Substitutions in a nanobody against a group II intron maturase domain

The target was a group II intron maturase-specific domain-containing protein from Bacteroidota.

Target sequence: MSKIAELLKLKLRGWINYYSKFRMSEMRKLFKVLHLRLTKWIRNKYRRFRKKPWYVGYKYLQQLSRDFPNLFEHWQYEGFRP

Starting nanobody, numbered sequentially along the chain: EVQLVESGGGLVQAGGSLRLSCAASGSISDDDRMGWYRQAPGKQRVVVASILGDGSTLYSNSVKGRFTISRDNAKNTVYLQMNSLKPEDTAVYYCWLLDDNVDDYWGQGTQVTVSS

Predicted complex (target, then binder):
Amino acid sequence: MSKIAELLKLKLRGWINYYSKFRMSEMRKLFKVLHLRLTKWIRNKYRRFRKKPWYVGYKYLQQLSRDFPNLFEHWQYEGFRP
Amino acid sequence: EVQLVESGGGLVQAGGSLRLSCAASGSISDDDRMGWYRQAPGKQRVVVASILGDGSTLYSNSVKGRFTISRDNAKNTVYLQMNSLKPEDTAVYYCWLLDDNVDDYWGQGTQVTVSS
């Protein structure tokens, strides 16, 4: 998880700075897709989540974003968290 | 059911070190996310450190570089090594576990007091 966040750090920062004035709804859609892909990654990483409803993996990601809002660059903005 | 029992708290001078331990019992998996939270007087309980199911660790910015979380799966025990302690680290420290339903379990807390 943290390695993925590091690889994306500058890209996410630049994206937020460029689009935040005029494209908030598009940015939210893109982050939703990112969070669904991270949820899929969580479910593949931890086999016990595969037997649970999909939303349990998403709930795991939400809890992580609350505790570590600086893990992903866009999580510093409350409207962009999962 | 999960039960968490903390130990190792106490009084220490600034610059000193303490090691907290948390023994977990009940329905425990090596993949369960565990961690430490703390609550200073009059403040909300906040995260200190977490160890994820794959063994990777995350720290709050206020403790990064000074604190180290680790886990011994054979003993179902998580540790928090606290070095270079500051008076602002004074708090009740709680062990925490997140199960496979993303439900929280908490220990009773152990007091850490750092004097100047």

Every structure and binding outcome here is a prediction drawn from a modeled interface, not a measurement.

The first candidate carried p.Arg33Phe in CDR1. Arg33 had packed against the target's Tyr60 and Leu64, hydrogen-bonded to Gln63 and formed a salt bridge with Asp67. Predicted affinity fell. No reliable pose emerged, perhaps because phenylalanine could replace neither polar interaction.

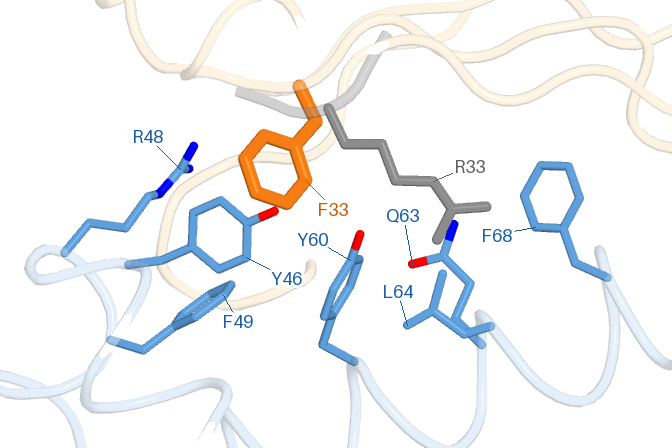
Binder p.Arg33Phe near target Tyr60, Gln63 and Leu64, with the old side chain gray, the new one orange and target residues blue. The close-ups each come from a single predicted structure, whose polar contacts are dashed; the discussion ignores those that don't recur across predictions.

In CDR3, p.Asp103Glu lengthened an acid that had paired with target Lys59. Predicted affinity was neither gained nor lost. Glu103 made no lasting contact, while interactions around target Arg48 rearranged, so the salt bridge seemed dispensable.

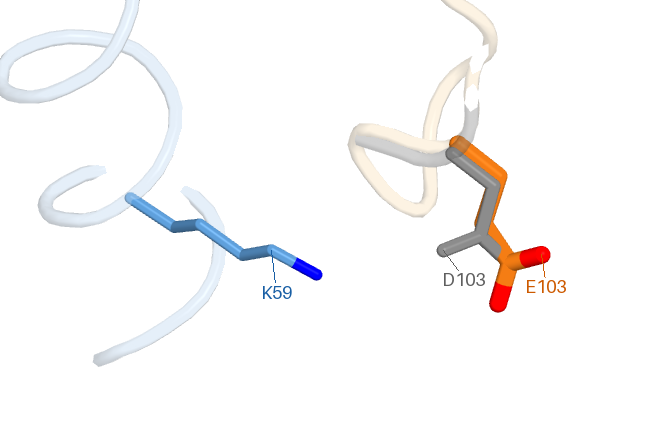
Binder p.Asp103Glu with target Lys59.

Next, p.Leu52Val shortened a CDR2 residue that only grazed the target's Tyr46 and Tyr60. The modeled interface was about as good as the baseline's. Valine settled against Tyr46, but losses elsewhere, including binder Arg33's salt bridge, may have offset that.

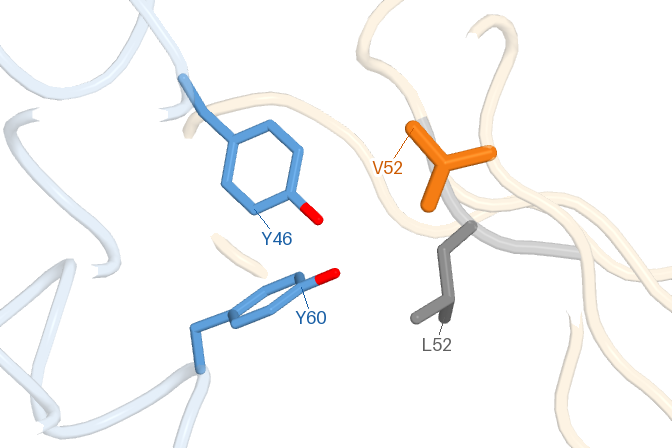
Binder p.Leu52Val with target Tyr46 and Tyr60.

One candidate combined p.Ser50Ile and p.Tyr59Trp in CDR2, where Ser50 had rested against target Phe68 and Tyr59 had brushed it. Put simply, this binder was expected to stick less tightly. It could not be placed with confidence. Added bulk may have crowded Phe68, though neither substitution was tested alone.

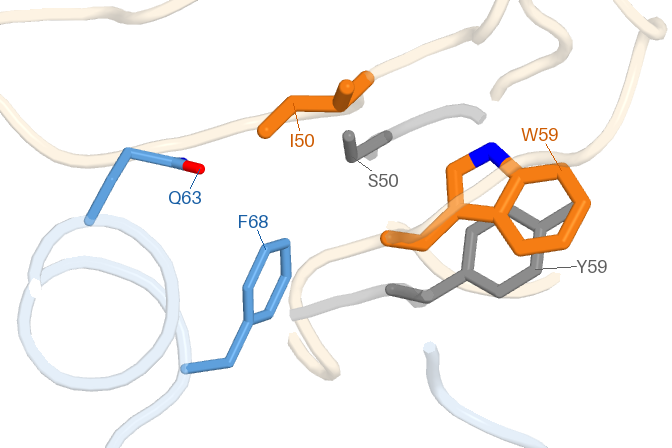
Binder p.Ser50Ile and p.Tyr59Trp with target Gln63 and Phe68.

With p.Asp31Phe, a ring replaced a CDR1 acid that lay against target Tyr46 and hydrogen-bonded through its backbone to Arg48. Predicted affinity was unaltered. Phe31 kept that bond, which requires no particular side chain, but its ring found no packing partner.

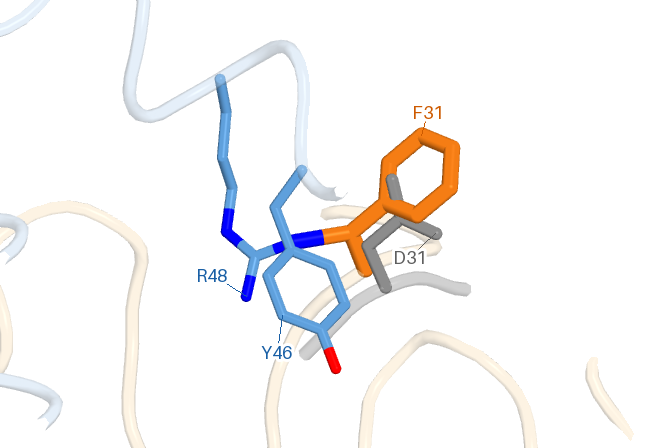
Binder p.Asp31Phe with target Tyr46 and Arg48.

At the same position, p.Asp31Glu kept the charge and added a methylene. Predicted affinity rose, and this candidate became the baseline. Glu31 retained both of aspartate's contacts and also packed against target Arg48, probably thanks to its longer reach.

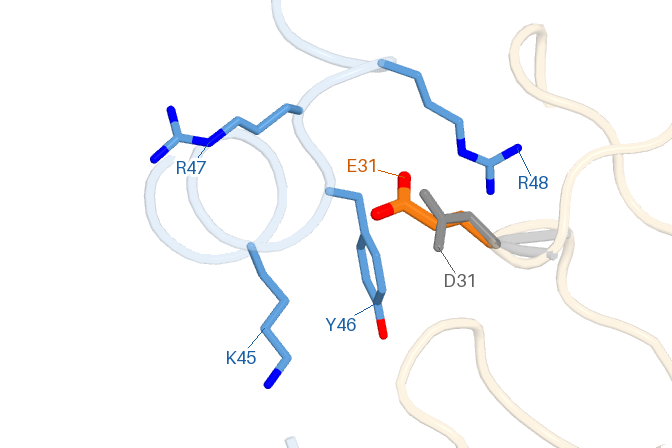
Binder p.Asp31Glu with target Lys45, Tyr46, Arg47 and Arg48.

The substitution p.Arg33Tyr replaced the arginine that linked the target's Tyr60, Gln63, Leu64 and Asp67. As a result, affinity was lost in the prediction, and no dependable pose was found. In this background, a ring apparently could not stand in for arginine even with a hydroxyl.

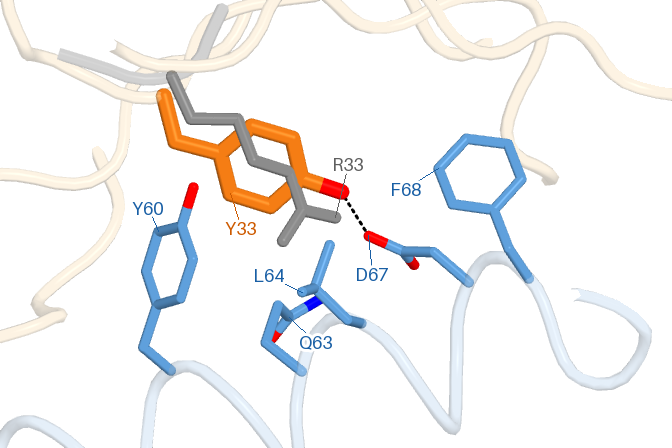
Binder p.Arg33Tyr with target Tyr60, Gln63, Leu64, Asp67 and Phe68.

In CDR2, p.Leu58Phe enlarged a residue that had originally packed against the target's Phe68 and Leu71. The modeled interface was likely worse than the baseline's. The pose was uncertain, but a rigid ring may have fitted this hydrophobic patch less well than leucine.

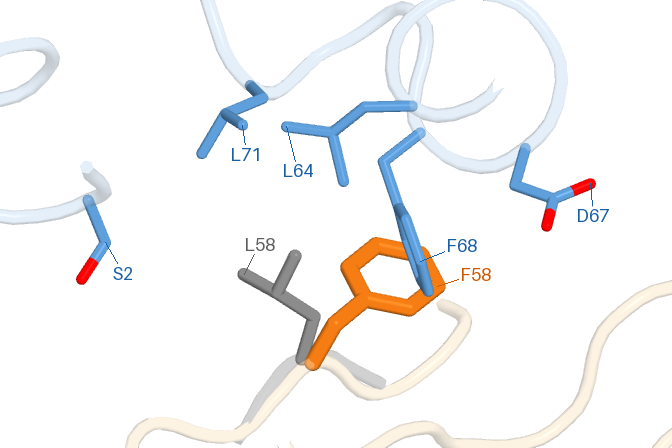
Binder p.Leu58Phe laid onto the earlier design's pose, near target Leu64, Phe68 and Leu71.

Another candidate paired p.Arg33Phe with p.Leu98Gln in CDR3. Arg33 still held its partners from target Tyr60 to Asp67, and Leu98 leaned on Tyr60. This binder was predicted to stick more tightly, and both substitutions entered the baseline. Phe33 packed against the target's Tyr46, Arg48 and Tyr60, while Gln98 hydrogen-bonded to Arg48 and Gln63. Binder Asp99 gained a backbone bond to Arg48, although Asp32 lost its salt bridge there. Since Phe33 alone had fared poorly in the starting design, glutamine may have supplied the polar bonding that a ring lacks. Gln98 was never tested separately.

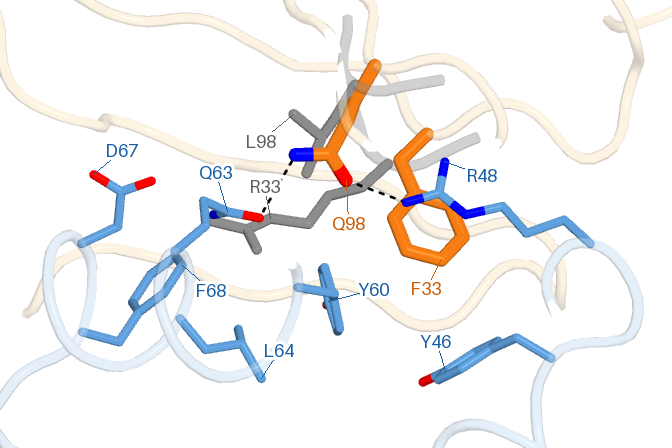
Binder p.Arg33Phe and p.Leu98Gln with target Tyr46, Arg48, Tyr60 and Gln63.

Then p.Leu58Ile moved the branch point of a side chain that now touched only target Phe68. Predicted affinity was compromised, so leucine stayed. Ile58 kept Phe68 and also reached target Met1, leaving the decline unexplained by the contacts.

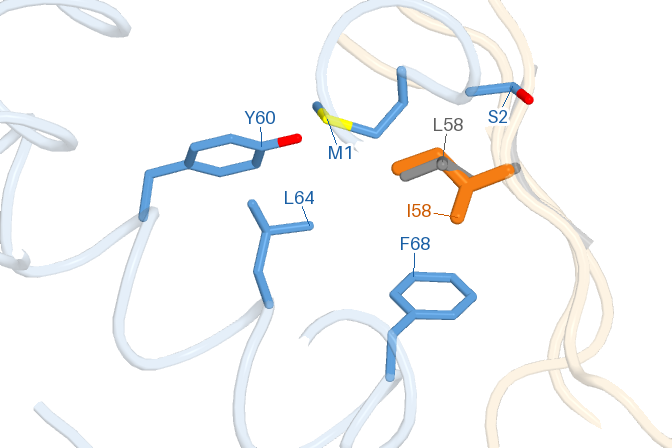
Binder p.Leu58Ile with target Met1, Leu64 and Phe68.

Through p.Asp99Tyr, the binder was modified at a CDR3 residue whose backbone bonded to target Arg48. Predicted affinity fell sharply. Tyr99 hardly reached Arg48, binder Asn101 lost its bonds to target Lys52 and Lys59, and binder Val102 left target Phe49. The large ring probably disturbed the whole loop, and removing an acid near so many basic residues may have added to the cost.

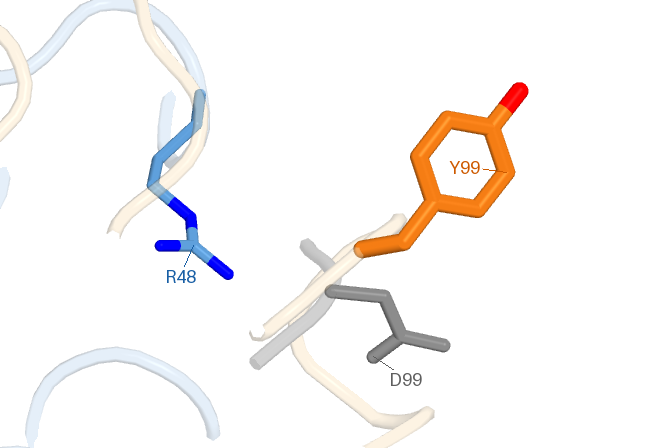
Binder p.Asp99Tyr with target Arg48.

The substitution p.Phe33Tyr added a hydroxyl to the ring lying against the target's Tyr46, Arg48 and Tyr60. The result was a loss of computed affinity. Tyr33 hydrogen-bonded to Tyr60 but left Tyr46, and binder Asp54 lost its salt bridge with target Lys45. Accommodating the hydroxyl may have shifted the ring unfavorably.

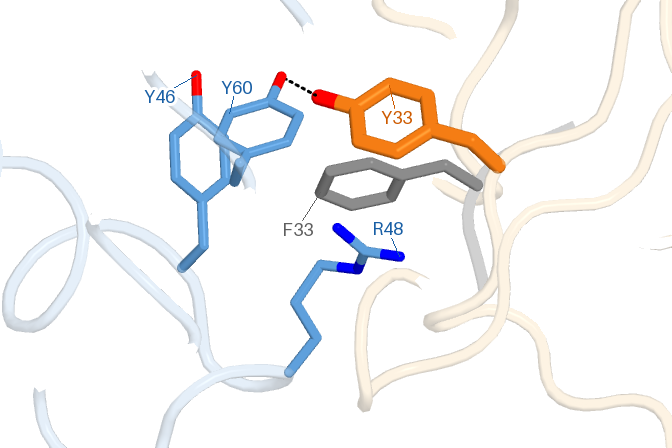
Binder p.Phe33Tyr with target Tyr46, Arg48 and Tyr60.

With p.Phe33Trp, a larger ring was offered to those same three target residues. The modeled interface was likely poorer than the baseline's. Trp33 lay against Tyr60, Gln63 and Leu64, away from Tyr46 and Arg48, and binder Gln98 lost a hydrogen bond and its packing with Arg48. The indole was probably too large for phenylalanine's niche.

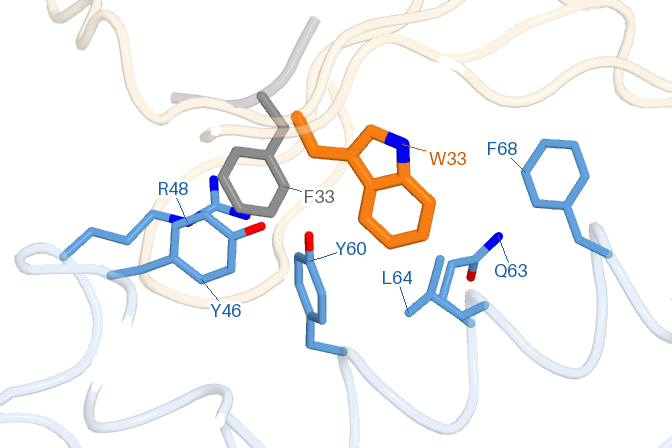
Binder p.Phe33Trp with target Tyr46, Arg48, Tyr60, Gln63 and Leu64.

A further candidate joined p.Asp32Tyr in CDR1 with p.Leu58Phe. Asp32 by then only skimmed target Arg48, while Leu58 rested on Phe68. Put simply, the binder was expected to stick far less tightly. No credible pose was obtained. Phe58 had been unfavorable before, but the share owed to Tyr32 could not be separated.

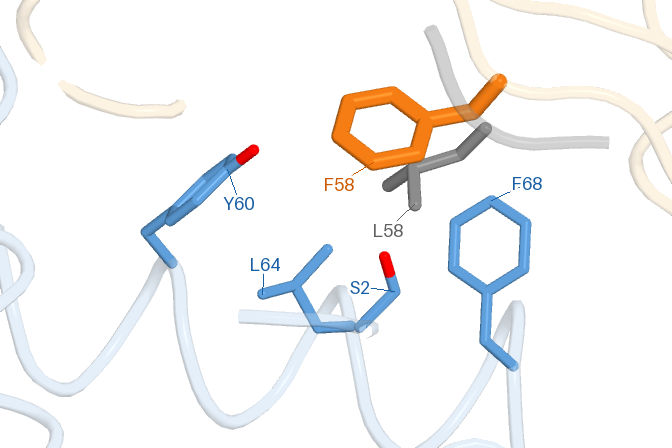
Binder p.Leu58Phe with target Tyr60, Leu64 and Phe68.

In CDR3, p.Val102Ser replaced a valine that packed against the target's Phe49, Val56, Lys59 and Tyr60 and made a backbone bond to Lys59. Predicted affinity improved, and Ser102 joined the baseline. Serine hydrogen-bonded to target Arg48, and binder Phe33 gained contact with Phe49. The loop's bonds to Lys59 disappeared, as did binder Gln98's backbone bond to Arg48. A small polar residue may have let the binder close more snugly around Arg48 and Phe49, outweighing the lost packing.

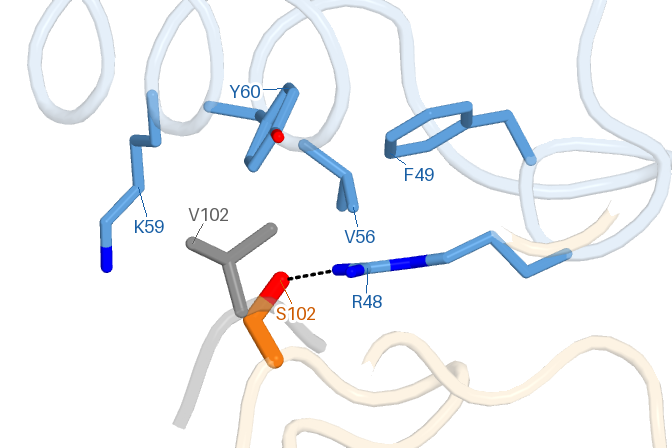
Binder p.Val102Ser with target Arg48, Phe49, Val56, Lys59 and Tyr60.

It was through p.Gly53Tyr that a side chain was added where CDR2 had scarcely met target Tyr46. Predicted affinity fell. Tyr53 packed along the target's Tyr46, Arg47 and Arg48 and bonded to the backbone of both arginines, and other binder residues gained polar contacts too. However, binder Asp100 lost its hold on target Arg48 and Lys52, salt bridge included, suggesting that the gains came at CDR3's expense.

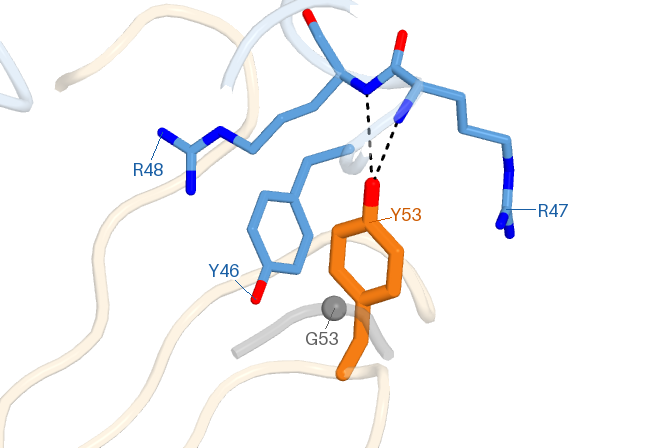
Binder p.Gly53Tyr with target Tyr46, Arg47 and Arg48.

The substitutions p.Asp100Glu and p.Asp103Tyr came together in CDR3. Asp100 had packed against the target's Arg48 and Lys52, forming a salt bridge with the lysine, while Asp103 had no stable partner. Computed affinity was neither gained nor lost, and the baseline stood. Glu100 kept the packing without the salt bridge, and Tyr103 stayed unengaged, so packing may have mattered more than that charge pair.

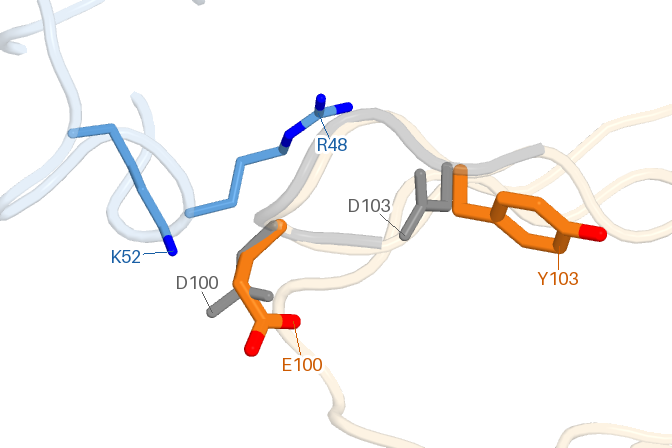
Binder p.Asp100Glu and p.Asp103Tyr with target Arg48 and Lys52.

The substitution p.Leu58Ile was tried again, now alongside Ser102, with Leu58 still against target Phe68. The modeled interface roughly equaled the baseline's, and leucine was retained. Ile58 again touched the target's Met1 and Phe68, and binder Ser56 gained a hydrogen bond to target Tyr46. That bond might explain the milder outcome, but isoleucine offered no advantage in either background.

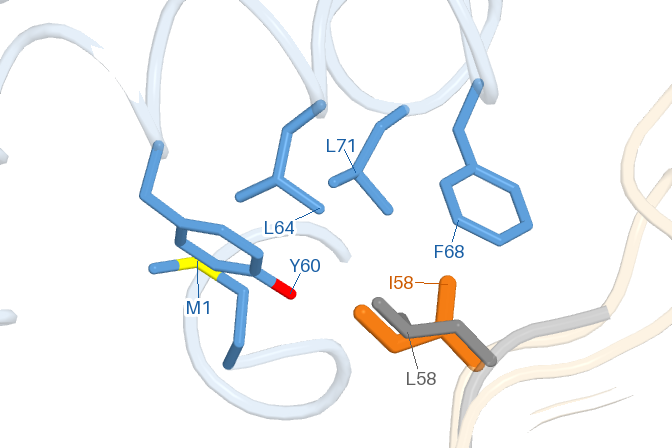
Binder p.Leu58Ile with target Met1, Phe68 and Leu71.

The best design overall carried p.Asp31Glu, p.Arg33Phe, p.Leu98Gln and p.Val102Ser. It was predicted to bind far better than the starting nanobody, with moderate confidence in its interface.

Final sequence: EVQLVESGGGLVQAGGSLRLSCAASGSISDEDFMGWYRQAPGKQRVVVASILGDGSTLYSNSVKGRFTISRDNAKNTVYLQMNSLKPEDTAVYYCWLQDDNSDDYWGQGTQVTVSS

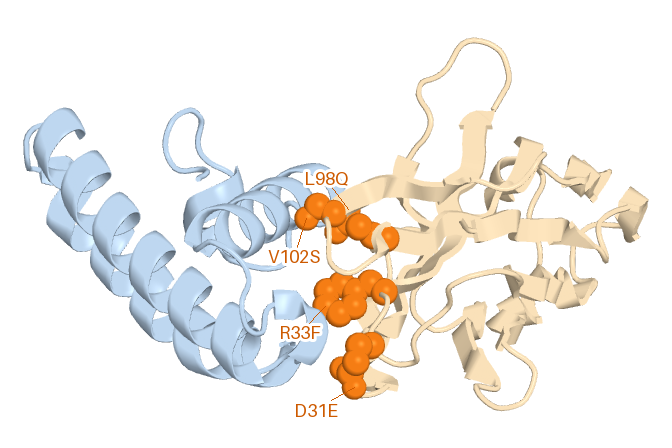
The whole final complex, with the target pale blue, the binder pale orange and the side chains that differ from the start shown as orange spheres.

The predictions favored a binder organized around the target's Arg48. Binder Gln98, Ser102 and the backbone of Asp99 hydrogen-bonded to it, while Glu31, Phe33 and Asp100 packed against it. Position 31 did best with a long acid and position 102 with a small polar side chain. With Gln98 present, position 33 favored phenylalanine, set among the target's Tyr46, Arg48, Phe49 and Tyr60. With Leu98, arginine had done better than either ring tried.

Around this center, binder Asp54 paired with target Lys45, and binder Asp100 and Asn101 engaged target Lys52. Framework Tyr37 bonded to the target's Gln63 and Asp67, while binder Val47, Ser50 and Leu58 covered target Phe68, with leucine the safest choice at 58. Contacts with target Lys59 appeared expendable.

The predictions argued against tyrosine or tryptophan at binder position 33, tyrosine at 53 and especially 99, and added bulk facing target Phe68. Extra contacts did not in themselves raise predicted affinity, particularly when they loosened CDR3's hold around Arg48 and Lys52.